# Side-chain replacements in a minibinder against a zinc-ribbon protein

The target is a zinc-ribbon domain-containing protein from Planctomycetales.

Target sequence: MRITEVQVNLCEGGEDRLRAYCAIVIDNEFVVHNIRIIEKAGGLLIAMPSRKLTVKCRHCRMKNPIDAKFCMNCGHECDRSDTTRQGETKIHFDVAHPINPVCRQMIETAVLDAYRGESGQVAEKAVG

Starting binder sequence: SSLEEAFLDEFSAASGKKQKKVAKKWIDLLDKQGGNTYDHNLAYARAFDFYQDAEENPEDWEDD

In silico complex, binder last:
């Protein structure tokens, strides 16, 4: 597996910790979107994309956990035919993530290198 | 188990606006602790994901 392209969309500065949205292209064949670069105390981290698992009530449109039997707002029965509760943490899932440390480091290195190149070009223009 | 599991347990026990507060609490706590282990960064990313979703979609996180 080779990362053949990294796309970096810098976030404009502000109070939040989000610095960029990124995508990686694998072997010129596959793309993973919505990778985020977050600046925390002590450095940058890479967040892989994930989704929160919720369902909207057909009657009142309130979001409920995907395993809810009845809507928390209106009491109407929720549609749970497509899922059963399988674990205590089934309120989200990763859309994509590395499954071993070598792959994780390869992705992190490629994404951070591209981010520093992109942010460095902006900084050089501002100073230059 | 891991810091991510501890976060998810507390987060899942709360509801509505309290969940946003739990996510923010964990972000601030993890910032104060510091560190760069995989466990720390995974918990941080997870809390940030939920906090960002709550910032972007406030109506989805309101209490009754």
């Amino acid at each position: 597996m080779r990362i053949t392209e990294v796309q970096v969309n810098l976030c404009e500065g502000g109070e939040d910790r989000l610095r960029a949205y990124c995508a990686i292209v694998i072997d010129n064949e596959f793309v993973v979107h919505n990778i985020r670069i977050i600046e925390k105390a002590g450095g940058l981290l890479i967040a892989m994309p994930s989704r929160k698992l919720t369902v909207k009530c057909r009657h009142c449109r309130m979001k409920n956990p995907i395993d809810a039997k009845f809507c928390m707002n209106c009491g109407h029965e929720c549609d749970r035919s497509d899922t059963t509760r399988q674990g205590e943490t089934k309120i989200h899932f990763d859309v994509a993530h590395p499954i071993n440390p070598v792959c994780r480091q390869m992705i992190e290195t490629a994404v951070l290198d591209a981010y520093r190149g992109e942010s460095g070009q902006v900084a050089e223009k501002a100073v230059g | 188990s891991s810091l991510e599991e501890a976060f998810l347990d507390e987060f899942s026990a709360a509801s509505g606006k309290k969940q946003k507060k739990v996510a923010k609490k964990w972000i601030d706590l993890l910032d104060k602790q510091g560190g760069n282990t995989y466990d720390h960064n995974l918990a941080y990313a997870r809390a940030f994901d939920f906090y960002q979703d709550a910032e972007e979609n406030p109506e989805d996180w309101e209490d009754d």

All structures and binding effects described here are computed predictions, and none has been measured.

Round 1. Replacing N with W at position 41, in the binder's third helix, is predicted to be deleterious. N41 rests against target L45, whereas the variant cannot be placed reliably on the target. The indole ring may be too bulky for this site. The starting design remains the parent, the design on which the next replacement is made.

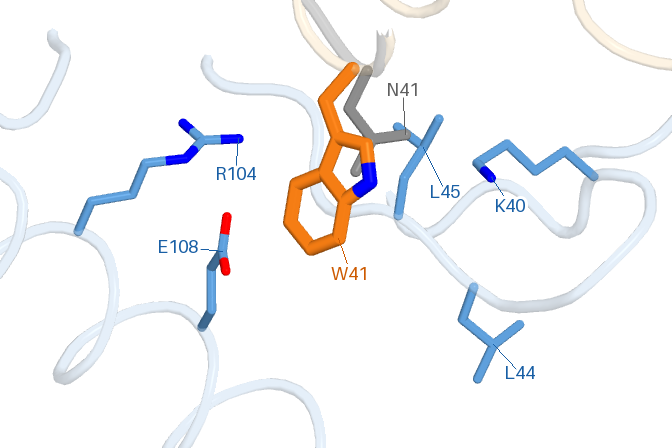
N to W at position 41, overlaid on the parent's pose near target K40, L45 and R104, with the old side chain gray, the new one orange and target residues blue. Throughout, dashed lines are the polar contacts of just the one model drawn; the text goes by what most predictions agree on, which may be fewer bonds.

Round 2. D to V at position 28 and A to Y at position 45 together give a predicted loss. In the parent, D28 in helix 2 forms a salt bridge with target R17, and A45 in helix 3 grazes target L45 and A47. The variant has no dependable binding geometry, so lost charge and crowding by tyrosine are both possible causes.

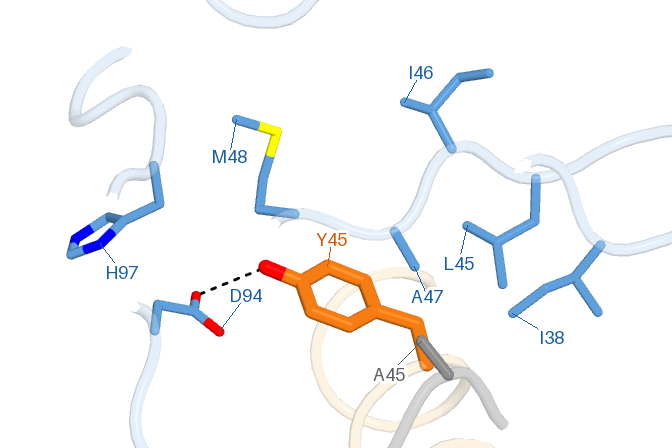
A to Y at position 45, beside target I38, L45 and A47.

Round 3. With F to E at position 50 and Q to E at position 52, the design is predicted to bind worse. On the parent's helix 3, F50 lies against target K52, I91 and H92, while Q52 hydrogen-bonds to target Y21 and R36. The new contacts are uncertain, but nearby positive charges apparently do not compensate for giving up the ring and the amide.

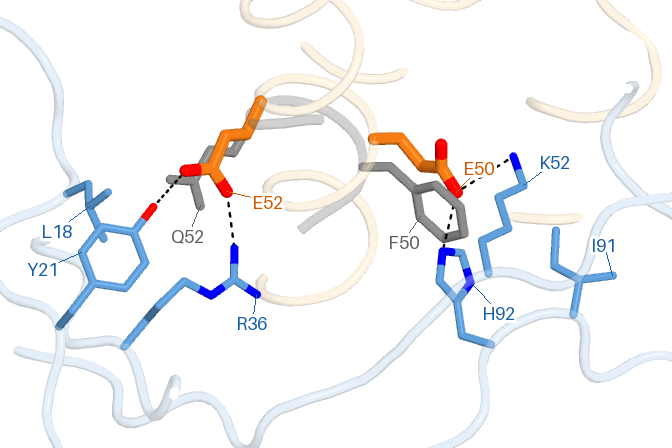
F to E at position 50 and Q to E at position 52, with target Y21, R36, K52 and H92.

Round 4. D to S at position 64 is predicted to be neutral. The binder's terminal aspartate only brushes target M72 and N73, and serine finds no lasting partner, so this position seems to contribute little.

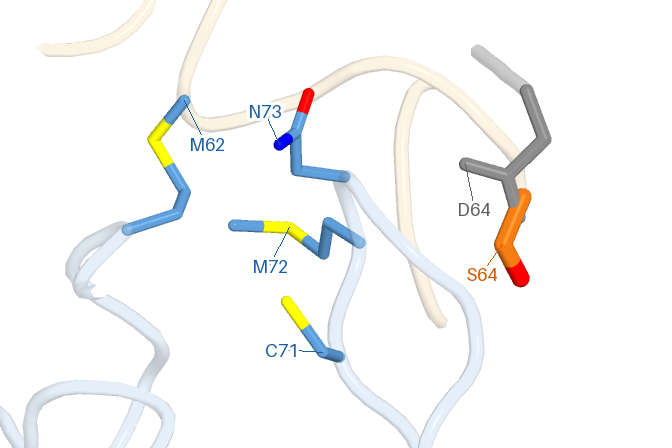
D to S at position 64, near target M72 and N73.

Round 5. Y to D at position 44 is expected to hurt. From helix 3, Y44 hydrogen-bonds to target R17 and lays its ring against I38, K40 and L45. The variant's placement is uncertain, but a short, charged aspartate is unlikely to cover that surface.

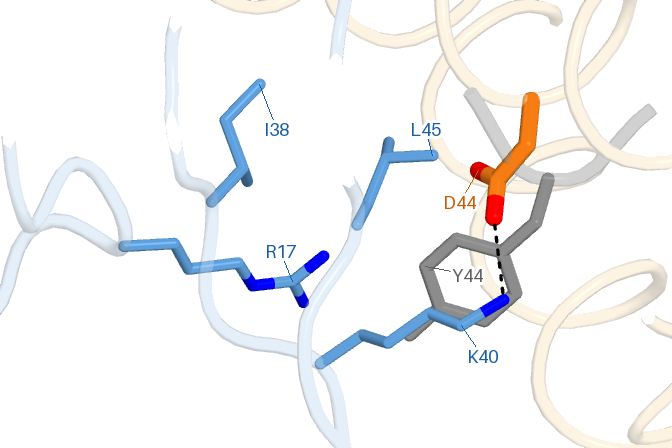
Y to D at position 44, among target R17, I38, K40 and L45.

Round 6. D to Q at position 28 leaves predicted binding about the same. The salt bridge to target R17 disappears, and glutamine makes no stable contact. Binder F50 also leaves target H92. Two changes may offset this: binder K24 no longer sits near the like-charged R17, and binder L8 meets target I91. The bridge appears dispensable, though the parent is kept.

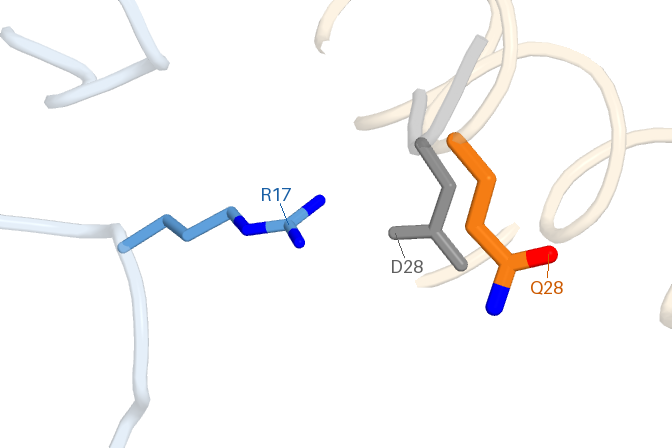
D to Q at position 28, with target R17.

Round 7. Y to W at position 44 is inferior by the score. No trustworthy arrangement emerges to replace tyrosine's hydrogen bond to target R17 and its packing against I38, K40 and L45. Taken with round 5, this suggests that the site suits tyrosine's particular size and hydroxyl, and that aromatic character alone is not enough.

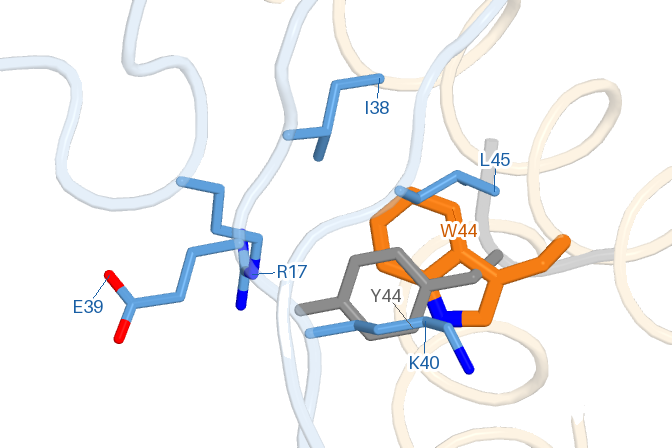
Y to W at position 44, among target R17, I38, K40 and L45.

Round 8. Combining N to Q at position 41 with D to P at position 49 is predicted to be neutral. Q41 only skims target L45. P49 leans on target R36, without aspartate's salt bridge to it or hydrogen bond to S50. Proline usually strains a helix, but the binder shifts and finds possibly compensating contacts, with its Y38, L42 and F48 reaching target P101, R104 and E15, respectively. Neither replacement is kept.

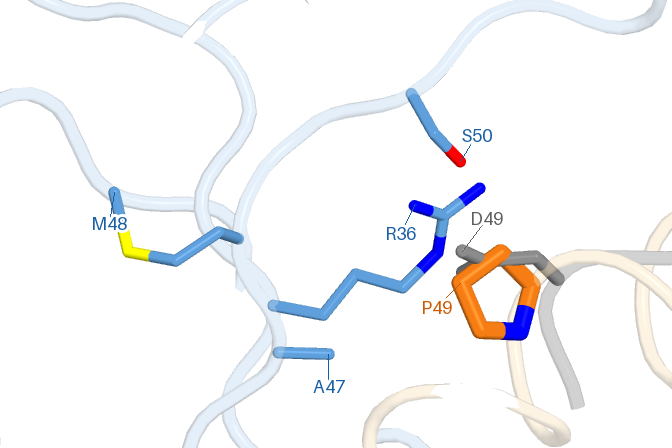
D to P at position 49, near target R36 and S50.

Round 9. A to I at position 45 brings a predicted gain. Where alanine hardly reaches target L45 and A47, isoleucine packs against both. The binder shifts, and its R46 loses a hydrogen bond to target S50. Filling this hydrophobic space plausibly outweighs that loss, while the tyrosine of round 2 may be too large for it. This variant becomes the parent.

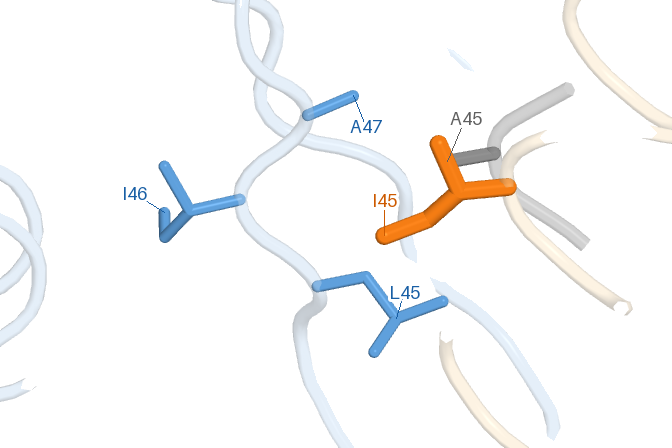
A to I at position 45, beside target L45, I46 and A47.

Round 10. D to N at position 49 with F to V at position 50 is superior by the score. N49 trades the salt bridge with target R36 for a hydrogen bond, keeps the bond to S50 and adds packing against H92. V50 contacts target H92, as phenylalanine does in the parent. Elsewhere, binder F11 and D53 reach target K90 and H92, respectively, and binder Q19 bonds to the backbone of target G87. The broader contact may explain the gain, though neither replacement can be credited alone. Both carry forward.

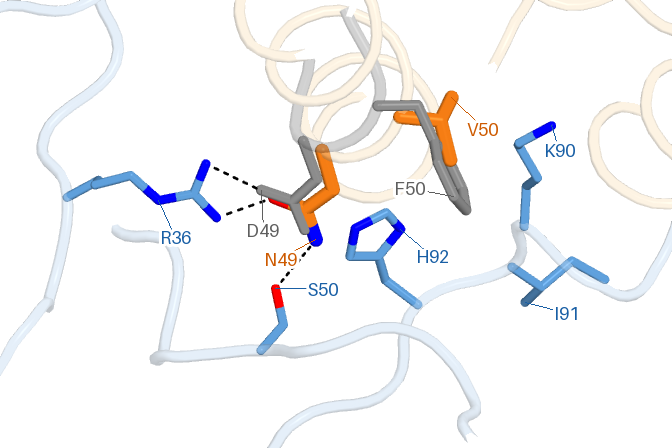
D to N at position 49 and F to V at position 50, with target R36, S50 and H92.

Round 11. N to D at position 41 makes little predicted difference. Aspartate keeps the contact with target L45 and adds a salt bridge to K40, but lies near the negative E108. Binder D60 also loses its bridge to target K52. These effects may cancel, and the parent stays.

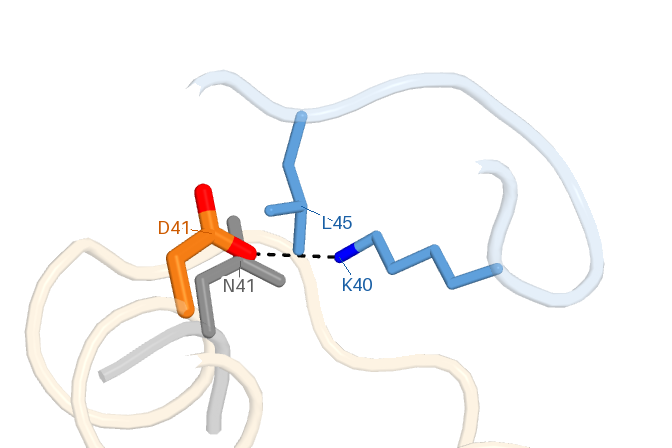
N to D at position 41, near target K40 and L45.

Round 12. S to A at position 12, in helix 1, is level with the parent by the score. Both side chains only graze the target around G87 and E88. The links from binder Q52 to target Y21 and from binder D60 to target K52 drop out without evident cost. Serine is retained.

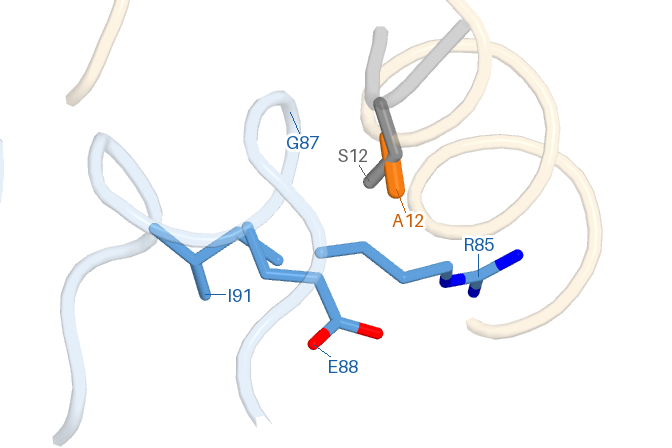
S to A at position 12, near target R85, G87, E88 and I91.

Round 13. I to T at position 27 plus D to L at position 31 produces a large predicted loss. In the parent's helix 2, I27 presses against target R17, while D31 forms a salt bridge with it and bonds to the backbone of target A41. The variant cannot be positioned with confidence. Threonine offers less nonpolar surface and leucine can make neither polar link, so either could be responsible.

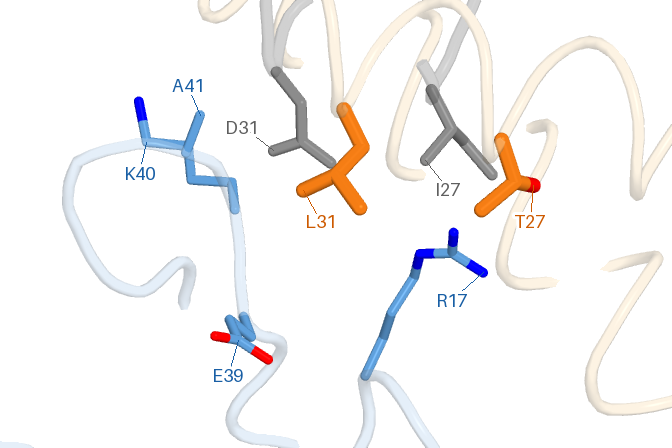
I to T at position 27 and D to L at position 31, with target R17, K40 and A41.

Round 14. A variant carrying F to D at position 11 and F to W at position 48 is predicted to bind far worse. F11 in helix 1 covers target K90 and I91, whereas aspartate scarcely reaches T89. W48 in helix 3 keeps target I38 but exchanges L18 for R36. The binder shifts, and its I27 leaves target R17. Disrupted packing at either site could account for the result.

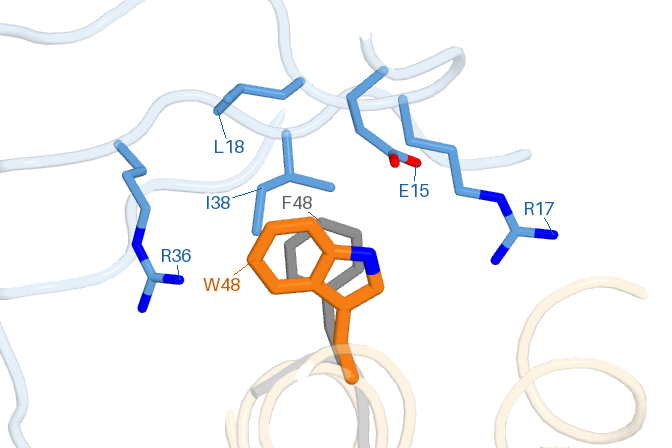
F to W at position 48, among target L18, R36 and I38.

Round 15. W to Y at position 61, in the binder's tail, is predicted to be beneficial. Both rings lie against target K90, so their own contacts do not explain the difference. Binder Q19 gains a hydrogen bond to that lysine, perhaps because the smaller ring leaves room. The variant becomes the parent.

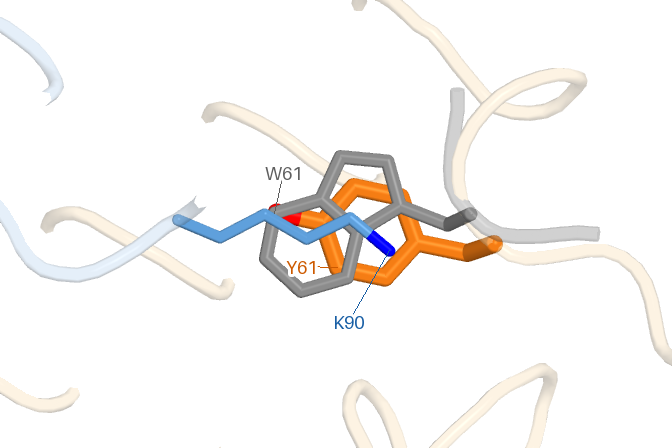
W to Y at position 61, beside target K90.

Round 16. V to H at position 50 is expected to hurt. In this parent, valine only lightly touches target K90 and H92. Histidine packs against H92 and bonds to its backbone, but binder N49 loses its own packing there. The neighbors may compete for that residue, so an added hydrogen bond need not help. Valine stays.

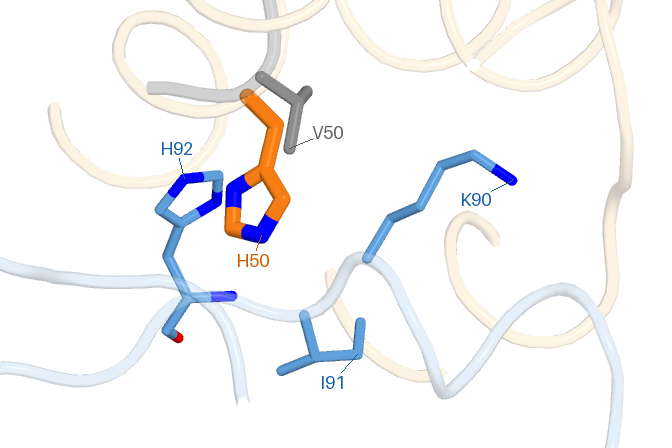
V to H at position 50, near target K90, I91 and H92.

The best design overall comes from round 15. It carries A to I at position 45, D to N at position 49, F to V at position 50 and W to Y at position 61. It is predicted to bind far better than the start, with moderate confidence in the modelled interface.

Final binder sequence: SSLEEAFLDEFSAASGKKQKKVAKKWIDLLDKQGGNTYDHNLAYIRAFNVYQDAEENPEDYEDD

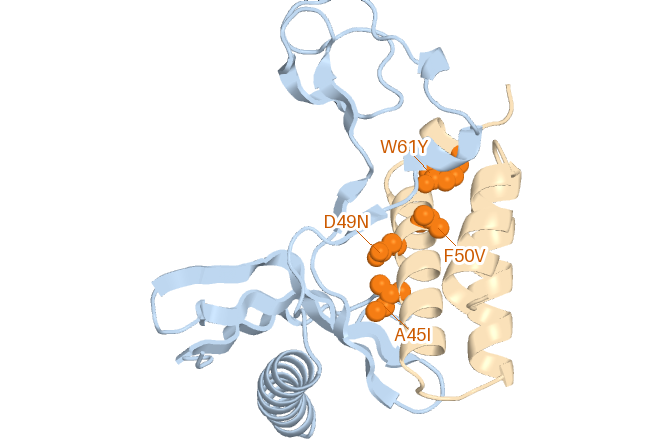
The final complex, with the target pale blue, the binder pale orange and side chains that differ from the start as orange spheres.

The predictions favor a binder whose third helix covers target L18, I38, L45 and A47 with closely fitting side chains: tyrosine at 44, isoleucine at 45 and, less certainly, phenylalanine at 48. Beside that patch, they favor N49 and V50 as a pair near target R36, S50 and H92, while binder R46, Q52 and D53 supply further polar links. On the flanks, binder I27 and D31 hold target R17, and binder F11, Q19 and Y61 surround target K90.

The predictions argue against tryptophan at 41, aspartate or tryptophan at 44, and histidine at 50. They also disfavor the replacements tried jointly at 28 and 45, at 50 and 52, and especially at 27 and 31 and at 11 and 48, although individual blame is unresolved. Alanine at 12, glutamine at 28, aspartate at 41 and serine at 64 appear tolerated but offer no predicted gain.